The target was a Tyr recombinase domain-containing protein from Alphaproteobacteria.

Target sequence: MREGKAKVLSEQEFTRLLRVISVEQHAERNTAIIMMSFGLGLRVGEISTLIVGDVLNQNNAIRDHFQIRRANSKTNQNREVFLSNPKIQRALRTYLDWRRDHDPVAITQTSPLFRSQKGGAFTPNSLQQMMKRIFRRAGLPESVSSHSGRRSFATKLITGGIDIKSVSVLMGHRNISQTSEYCQSNPDVLRSAVVRAI

Starting nanobody (VHH) binder, numbered sequentially along the chain: QVQLAESGGGLVQPGGSLRLSCSASGGIDFFDIVGWYRQAPGKQRELVASITTDEGSDTNYADSVKGRFTISRDNVEKRVYLEMNNLKPEDTAVYYCNALDDEHLYWGQGTQVTVSS

Structure prediction before any mutation:
Amino acid sequence: MREGKAKVLSEQEFTRLLRVISVEQHAERNTAIIMMSFGLGLRVGEISTLIVGDVLNQNNAIRDHFQIRRANSKTNQNREVFLSNPKIQRALRTYLDWRRDHDPVAITQTSPLFRSQKGGAFTPNSLQQMMKRIFRRAGLPESVSSHSGRRSFATKLITGGIDIKSVSVLMGHRNISQTSEYCQSNPDVLRSAVVRAI
Amino acid sequence: QVQLAESGGGLVQPGGSLRLSCSASGGIDFFDIVGWYRQAPGKQRELVASITTDEGSDTNYADSVKGRFTISRDNVEKRVYLEMNNLKPEDTAVYYCNALDDEHLYWGQGTQVTVSS
Repeated sequence: MREGKAKVLSEQEFTRLLRVISVEQHAERNTAIIMMSFGLGLRVGEISTLIVGDVLNQNNAIRDHFQIRRANSKTNQNREVFLSNPKIQRALRTYLDWRRDHDPVAITQTSPLFRSQKGGAFTPNSLQQMMKRIFRRAGLPESVSSHSGRRSFATKLITGGIDIKSVSVLMGHRNISQTSEYCQSNPDVLRSAVVRAI
Repeated sequence: QVQLAESGGGLVQPGGSLRLSCSASGGIDFFDIVGWYRQAPGKQRELVASITTDEGSDTNYADSVKGRFTISRDNVEKRVYLEMNNLKPEDTAVYYCNALDDEHLYWGQGTQVTVSS
């Protein structure tokens, strides 16, 4: 019956995490990864498979939103992600500007969004291990894992009064609503809600 | 697979009290967030109270129930409770437990609370 629940971070712990990241190698990349996890509630597998074109349009501007394709789904429903939080936009811009200045080859729309130090995309496992390492360096307990971002995202939104159906949609839950009308009829609610996560 | 079960609803006079209980197969403490919602006829389902299941046990309440309702959890009995005091006719509704984890949001079947003379 032991399930091993990931710890939800306090605001003080999250601030300390970002400060520790800021003084390490790959600060821009790791900050953006943490923002995607805690500020958007993305799964580690989703973060590891993002490409630049998911977040940048062809005019080099951060998109308002994008969709993550669900593998092996028989439906056309994709998970919708909103990039409306200014903190996330700044983190993505900072990281992508760093890559433009430092990558050996120009990035394209199909380039992996997050490169490991070996040059290719993270695997989900390698991203999970990298996140675990930075949590430990920030003095966070063993119970903080790559799942802590999703749990912190959901907890912050719920305790802030955001409707549970909206939170479930933003977390990419498949079975809470079998109709896309909720997403379509409440896009402004979703865009505004996600800003409250961090 | 996961089943949420509510109990404790019923008919009560204004000013009375009820305690609702929610349990889950596999344990209610497994979930990140457990809440109570209610739906009166012809109205949308609305939050009543929620509690996180981490060490902090953060709670949240709708303004209409603050000071009268208390959400709590019992890690030994593996239940989440809603204590409802000073009940008013406007509290009449079907009350639903829900629970949210990393992958799913689950709802119970609901329990009727009726506040009437």

Every structure and every effect on binding described here was predicted by computation, and none was measured.

In the first mutant, D58A was predicted to boost binding greatly. D58, in the binder's CDR2, had only grazed the target's T159. The alanine settled against that threonine, while the binder's framework residue N60 lost its own contact with it. A small nonpolar side chain may suit this spot because it can lie against the threonine's methyl group without the cost of drawing a carboxylate out of water. This mutant became the template, the best design so far and the base for further edits.

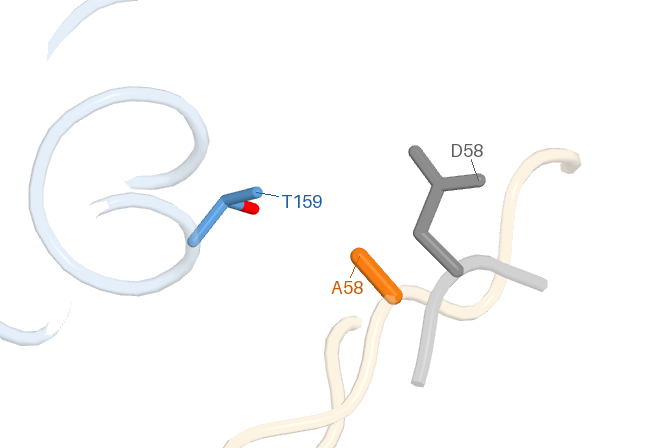
D58A beside the target's T159, with the old side chain in gray, the new one in orange and target residues in blue. Here and below, any dashes link polar atoms that lie close in one sampled model; only those that persist from model to model count as bonds in the text.

Carrying L105S, the binder formed a predicted interaction far weaker than the template's. L105, in CDR3, had rested against I164 and S168 on a target helix. With serine there, the binder could no longer be placed on the target with confidence. Serine is short and polar, so it probably could not replace the hydrophobic cover that leucine gave I164. The template kept L105.

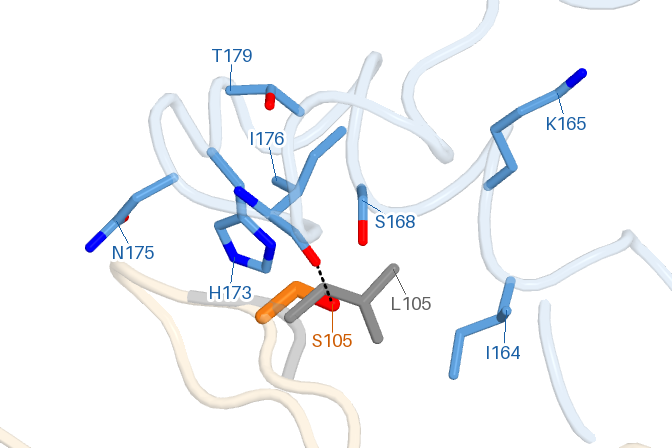
L105S with the target's I164, K165, S168, H173 and nearby residues.

The double edit D32N/D101V sharply destabilized the modelled complex. In CDR1, D32 had lain against the target's R151 and formed a salt bridge with it, and in CDR3, D101 had made a backbone hydrogen bond to the target's H173. The mutant gave no reliable binding pose. Asparagine keeps roughly the shape of aspartate but lacks the charge for a salt bridge. Valine can still make backbone hydrogen bonds, though its branched side chain might have changed the loop's conformation. Either edit could have been responsible, and neither was kept.

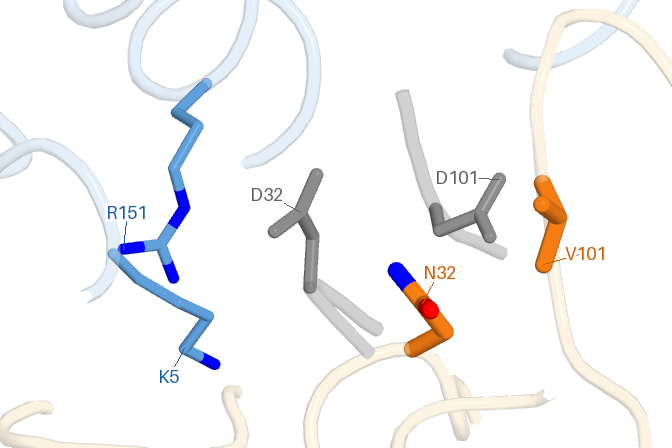
D32N/D101V laid onto the template's pose, with the target's K5 and R151.

After G56S, the binder was expected to bind tighter. Position 56 is in CDR2, and neither the glycine nor the serine made a lasting contact with the target, so the contacts did not explain the gain. One possibility is that serine, which allows fewer backbone conformations than glycine, steadied the loop. G56S joined D58A in the template.

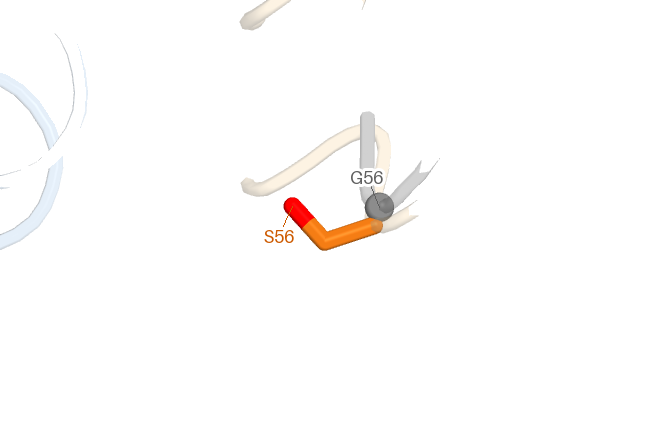
G56S, with no target residue close enough to be drawn.

Following T53M/H104G, predicted binding to the target was enhanced. T53, in CDR2, had been hydrogen bonded to the target's K5 and R151, whereas methionine made only a backbone hydrogen bond to K5. In CDR3, H104 had just brushed the target's H173, and the glycine made a backbone hydrogen bond to it. Elsewhere, the binder's L100 gained contact with the target's V167. The binder also gave up a hydrogen bond from Y37 to the backbone of the target's I164, and a salt bridge from E103 to the target's R43.

Removing the histidine side chain may have let CDR3 sit closer to the target, but the gain could not be assigned to either edit alone. The lost polar contacts were apparently dispensable in this setting. Both edits entered the template.

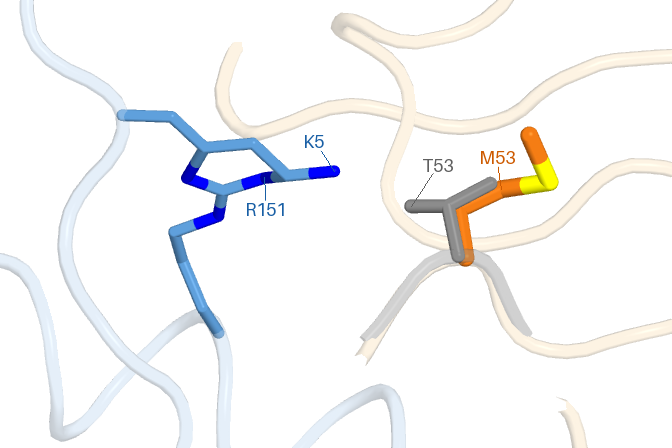
T53M with the target's K5 and R151.

In this binder, D54T/L105N was predicted to reduce binding severely. D54, in CDR2, had leaned against the target's V8, and L105 had covered the target's I164 and S168. No dependable arrangement of the two proteins emerged for the mutant. Asparagine is close to leucine in size but polar, and the result echoed L105S, which suggested that position 105 needed hydrophobic character. D54T may have contributed too. The template stayed as it was.

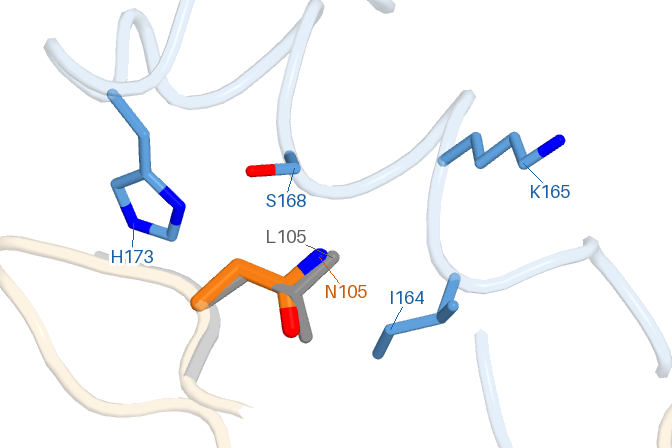
L105N with the target's I164, K165, S168 and H173.

With L105I, the computed interaction was weaker than the template's. Isoleucine reached the same target residues as leucine, I164 and S168, so no lost contact accounted for the decline. It branches closer to the backbone and may have fitted the helix surface less well. Taken with the serine and asparagine mutants, this suggested that a hydrophobic side chain at 105 preserved the binding mode and that leucine's shape added something further. L105 was retained.

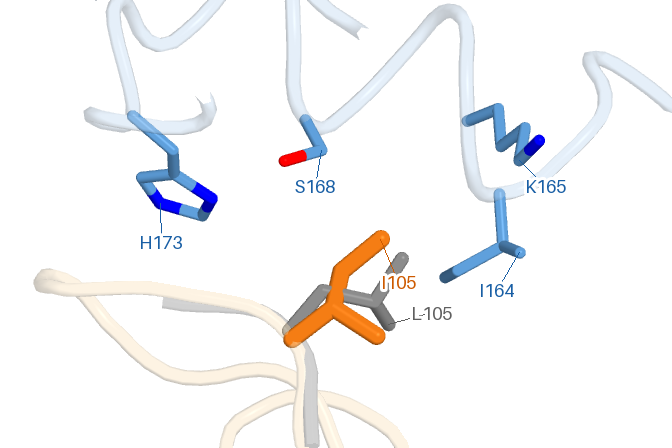
L105I with the target's I164, K165, S168 and H173.

Y106E destabilized the predicted complex. Y106, at the end of CDR3, had made only glancing contact with the target's N175, and glutamate made no consistent contact at all. The binder's D32 gained a salt bridge to the target's K5, which did not make up the difference. So light a contact hardly explained the loss. The aromatic ring may have helped support the CDR3 loop, a role that a flexible, charged side chain would fill poorly. The edit was dropped.

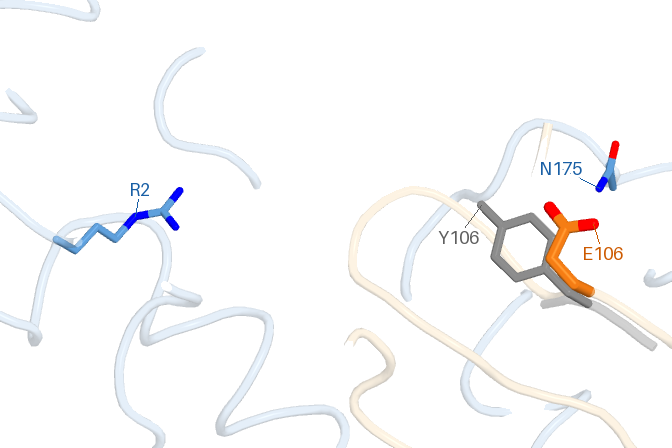
Y106E with the target's R2 and N175.

After D54S/G104H, the binder was expected to bind much more loosely. Serine at 54 lost the aspartate's contact with the target's V8 and only skimmed its T155. Restoring histidine at 104 replaced the backbone hydrogen bond to the target's H173 with a faint touch. The binder shifted on the target, and new contacts appeared: a backbone hydrogen bond from its F30 to K5, a salt bridge from its D32 to K5, and a hydrogen bond from its Y37 to D163.

These added polar contacts did not compensate for the changes. The result was consistent with a benefit from glycine at 104, but earlier templates had accommodated histidine there, and D54S could have caused much of the loss. Neither edit was carried forward.

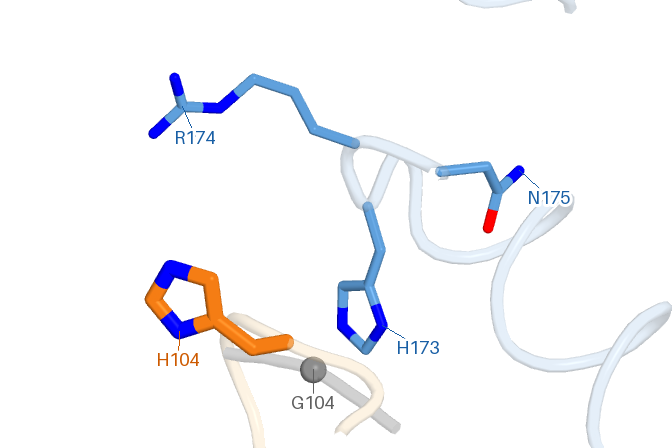
G104H with the target's H173, R174 and N175.

Following T52G/L100E, modelled binding was greatly reduced. T52, in CDR2, had sat against the target's T155. L100, in CDR3, had nestled among the target's I164, V167, S168, M171 and H173. The mutant's position on the target was left uncertain. Glutamate would bring a charge into a largely hydrophobic site, which seemed the likelier cause, but glycine also removed the side chain that met T155, and the two effects were not separated. The template was unchanged.

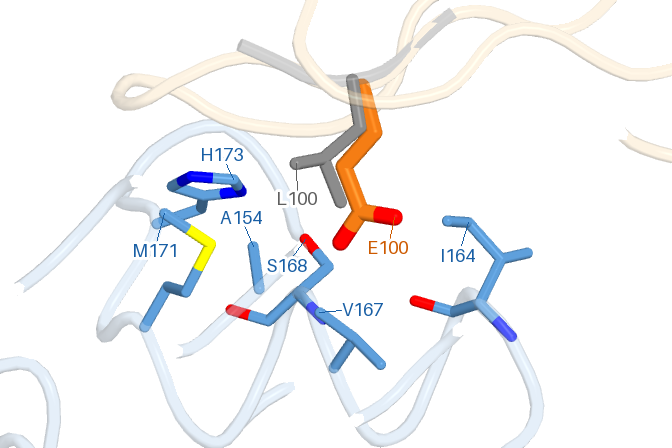
L100E laid onto the template's pose, with the target's A154, I164, V167, S168, M171 and H173.

In this binder, D102G did not appreciably alter predicted binding. D102, in CDR3, had lain along the target's R150, formed a salt bridge with it, and made backbone hydrogen bonds to R150 and H173. Glycine lost the side-chain contacts but kept the backbone bonds. The main chain therefore seemed to do the useful work here. A salt bridge can be worth little overall when both charges must shed water to form it. With no gain from the edit, the template kept D102.

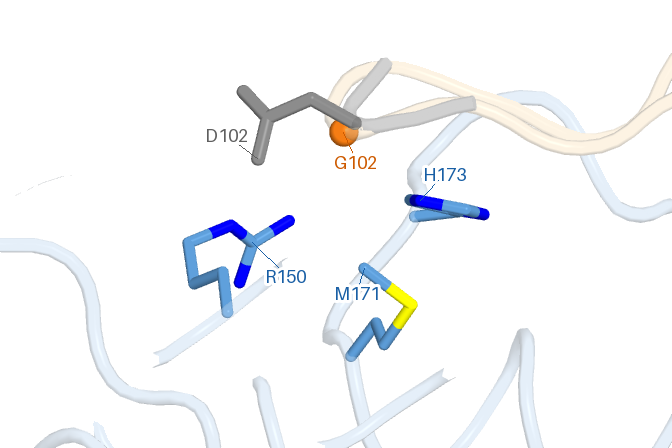
D102G with the target's R150, M171 and H173.

Carrying N98H/L100V, the binder made a far weaker predicted interaction than the template did. N98, at the base of CDR3, had been in marginal contact with the target's I164, next to the site filled by L100. The mutant found no well-defined placement. Valine is hydrophobic but shorter than leucine and may not have reached the target's V167 and M171, while the larger histidine may have crowded I164. The pair fitted a need for leucine's reach at 100 without establishing it. Both edits were discarded.

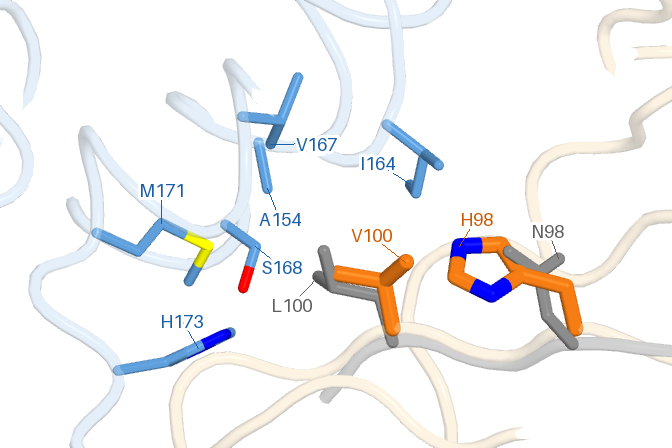
N98H/L100V laid onto the template's pose, with the target's A154, I164, V167, S168, M171 and H173.

The pair F30E/Y106D destabilized the computed complex. F30, in CDR1, had rested against the target's R2. Glutamate made a backbone hydrogen bond to the target's K5 instead, and formed no salt bridge with either basic residue. Aspartate at 106 lost the tyrosine's light touch on the target's N175, as glutamate had. An aromatic ring can lie favorably along an arginine, so losing F30 may have cost something. However, Y106E alone had also been unfavorable, and the change at 106 might have explained the whole result. The template kept both aromatic residues.

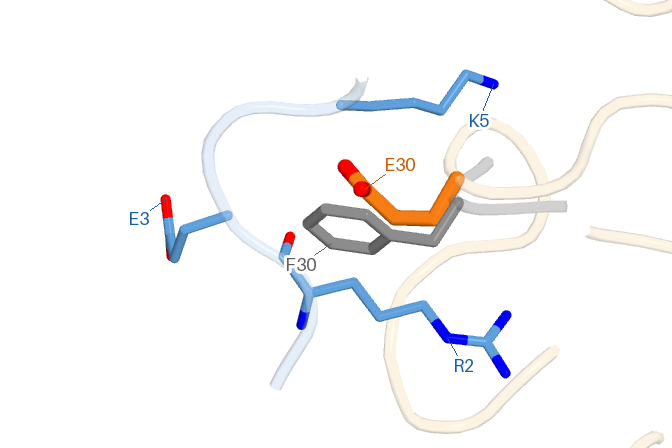
F30E with the target's R2, E3 and K5.

After G104D, the binder was predicted to bind far more loosely. Aspartate kept the backbone hydrogen bond to the target's H173, and the binder even gained contacts, from T52 to I158, from A58 to T159 and from N98 to I164. The contacts thus did not explain the loss. This turn of CDR3 may favor a backbone shape or a close approach that is easiest for glycine, which would also fit both comparisons with histidine. Aspartate's charge could have added a further cost. G104 stayed in the template.

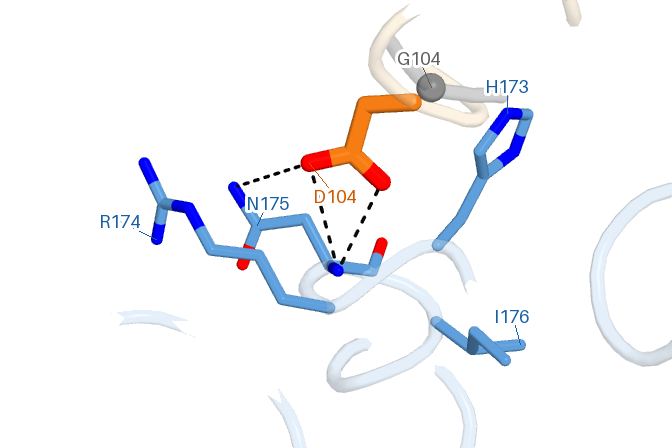
G104D with the target's H173, R174, N175 and I176.

Following T52S, predicted binding was reduced. Serine keeps threonine's hydroxyl but lacks its methyl group, and the close contact with the target's T155 faded to a graze. The binder gained a hydrogen bond from Y37 to the backbone of I164 and a contact from A58 to T159. In CDR3, however, L100 lost the target's V167 and G104 lost its backbone hydrogen bond to H173. The methyl group may have helped seat the binder so that CDR3 engaged fully, a reading also compatible with the mutant that carried T52G. The edit was not kept.

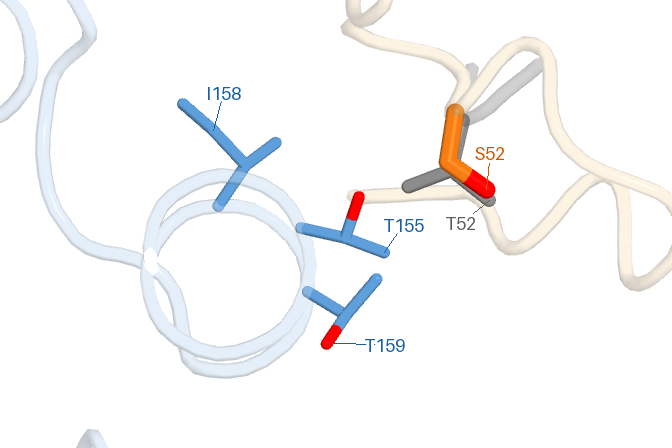
T52S with the target's T155, I158 and T159.

The best design overall was T53M/G56S/D58A/H104G. It had a confidently modelled interface and was predicted to bind far better than the starting nanobody.

Final sequence: QVQLAESGGGLVQPGGSLRLSCSASGGIDFFDIVGWYRQAPGKQRELVASITMDESSATNYADSVKGRFTISRDNVEKRVYLEMNNLKPEDTAVYYCNALDDEGLYWGQGTQVTVSS

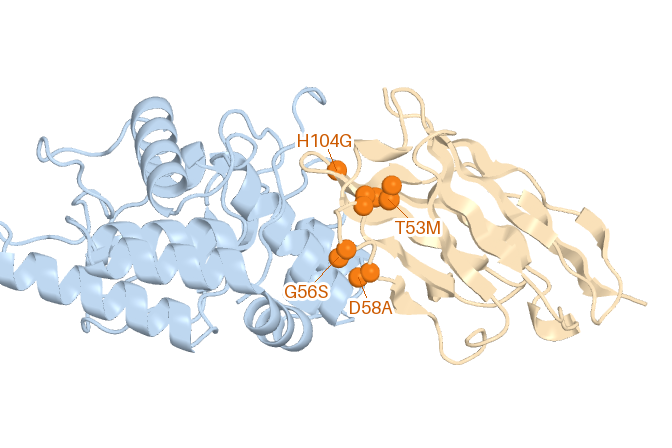
The whole final complex, with the target in pale blue, the binder in pale orange and the side chains that differ from the start as orange spheres.

Against this target, the predictions favored hydrophobic cover of the helical surface around I164. The binder's L100 lay among I164, V167, S168, M171 and H173, with L105 against I164 and S168, I33 against A154, I158 and I164, and Y37 against I164. The evidence was clearest at 105, where leucine was preferred even to isoleucine and polar residues were best avoided. Leucine also looked the safest choice at 100, although it was only replaced in double mutants, and I33 and Y37 were never varied.

Around that core, the predictions favored backbone hydrogen bonds, from binder positions 101, 102 and 104 to the target's H173, from 102 to R150, and from 29, 31 and 53 to K5. Glycine was preferred at 104, whereas the side chain at 102 was expendable. CDR2 did best with threonine at 52 against the target's T155, serine at 56, and alanine at 58 near T159, although that last contact was not steady in the final design. M53 came only as part of a favorable pair. Tyrosine was preferred at 106, and F30, D32 and D54 looked worth keeping, on the weaker evidence of double mutants. Despite the target's many basic residues near the site, every mutant that introduced an acidic side chain, at 30, 100, 104 or 106, was predicted to bind less well.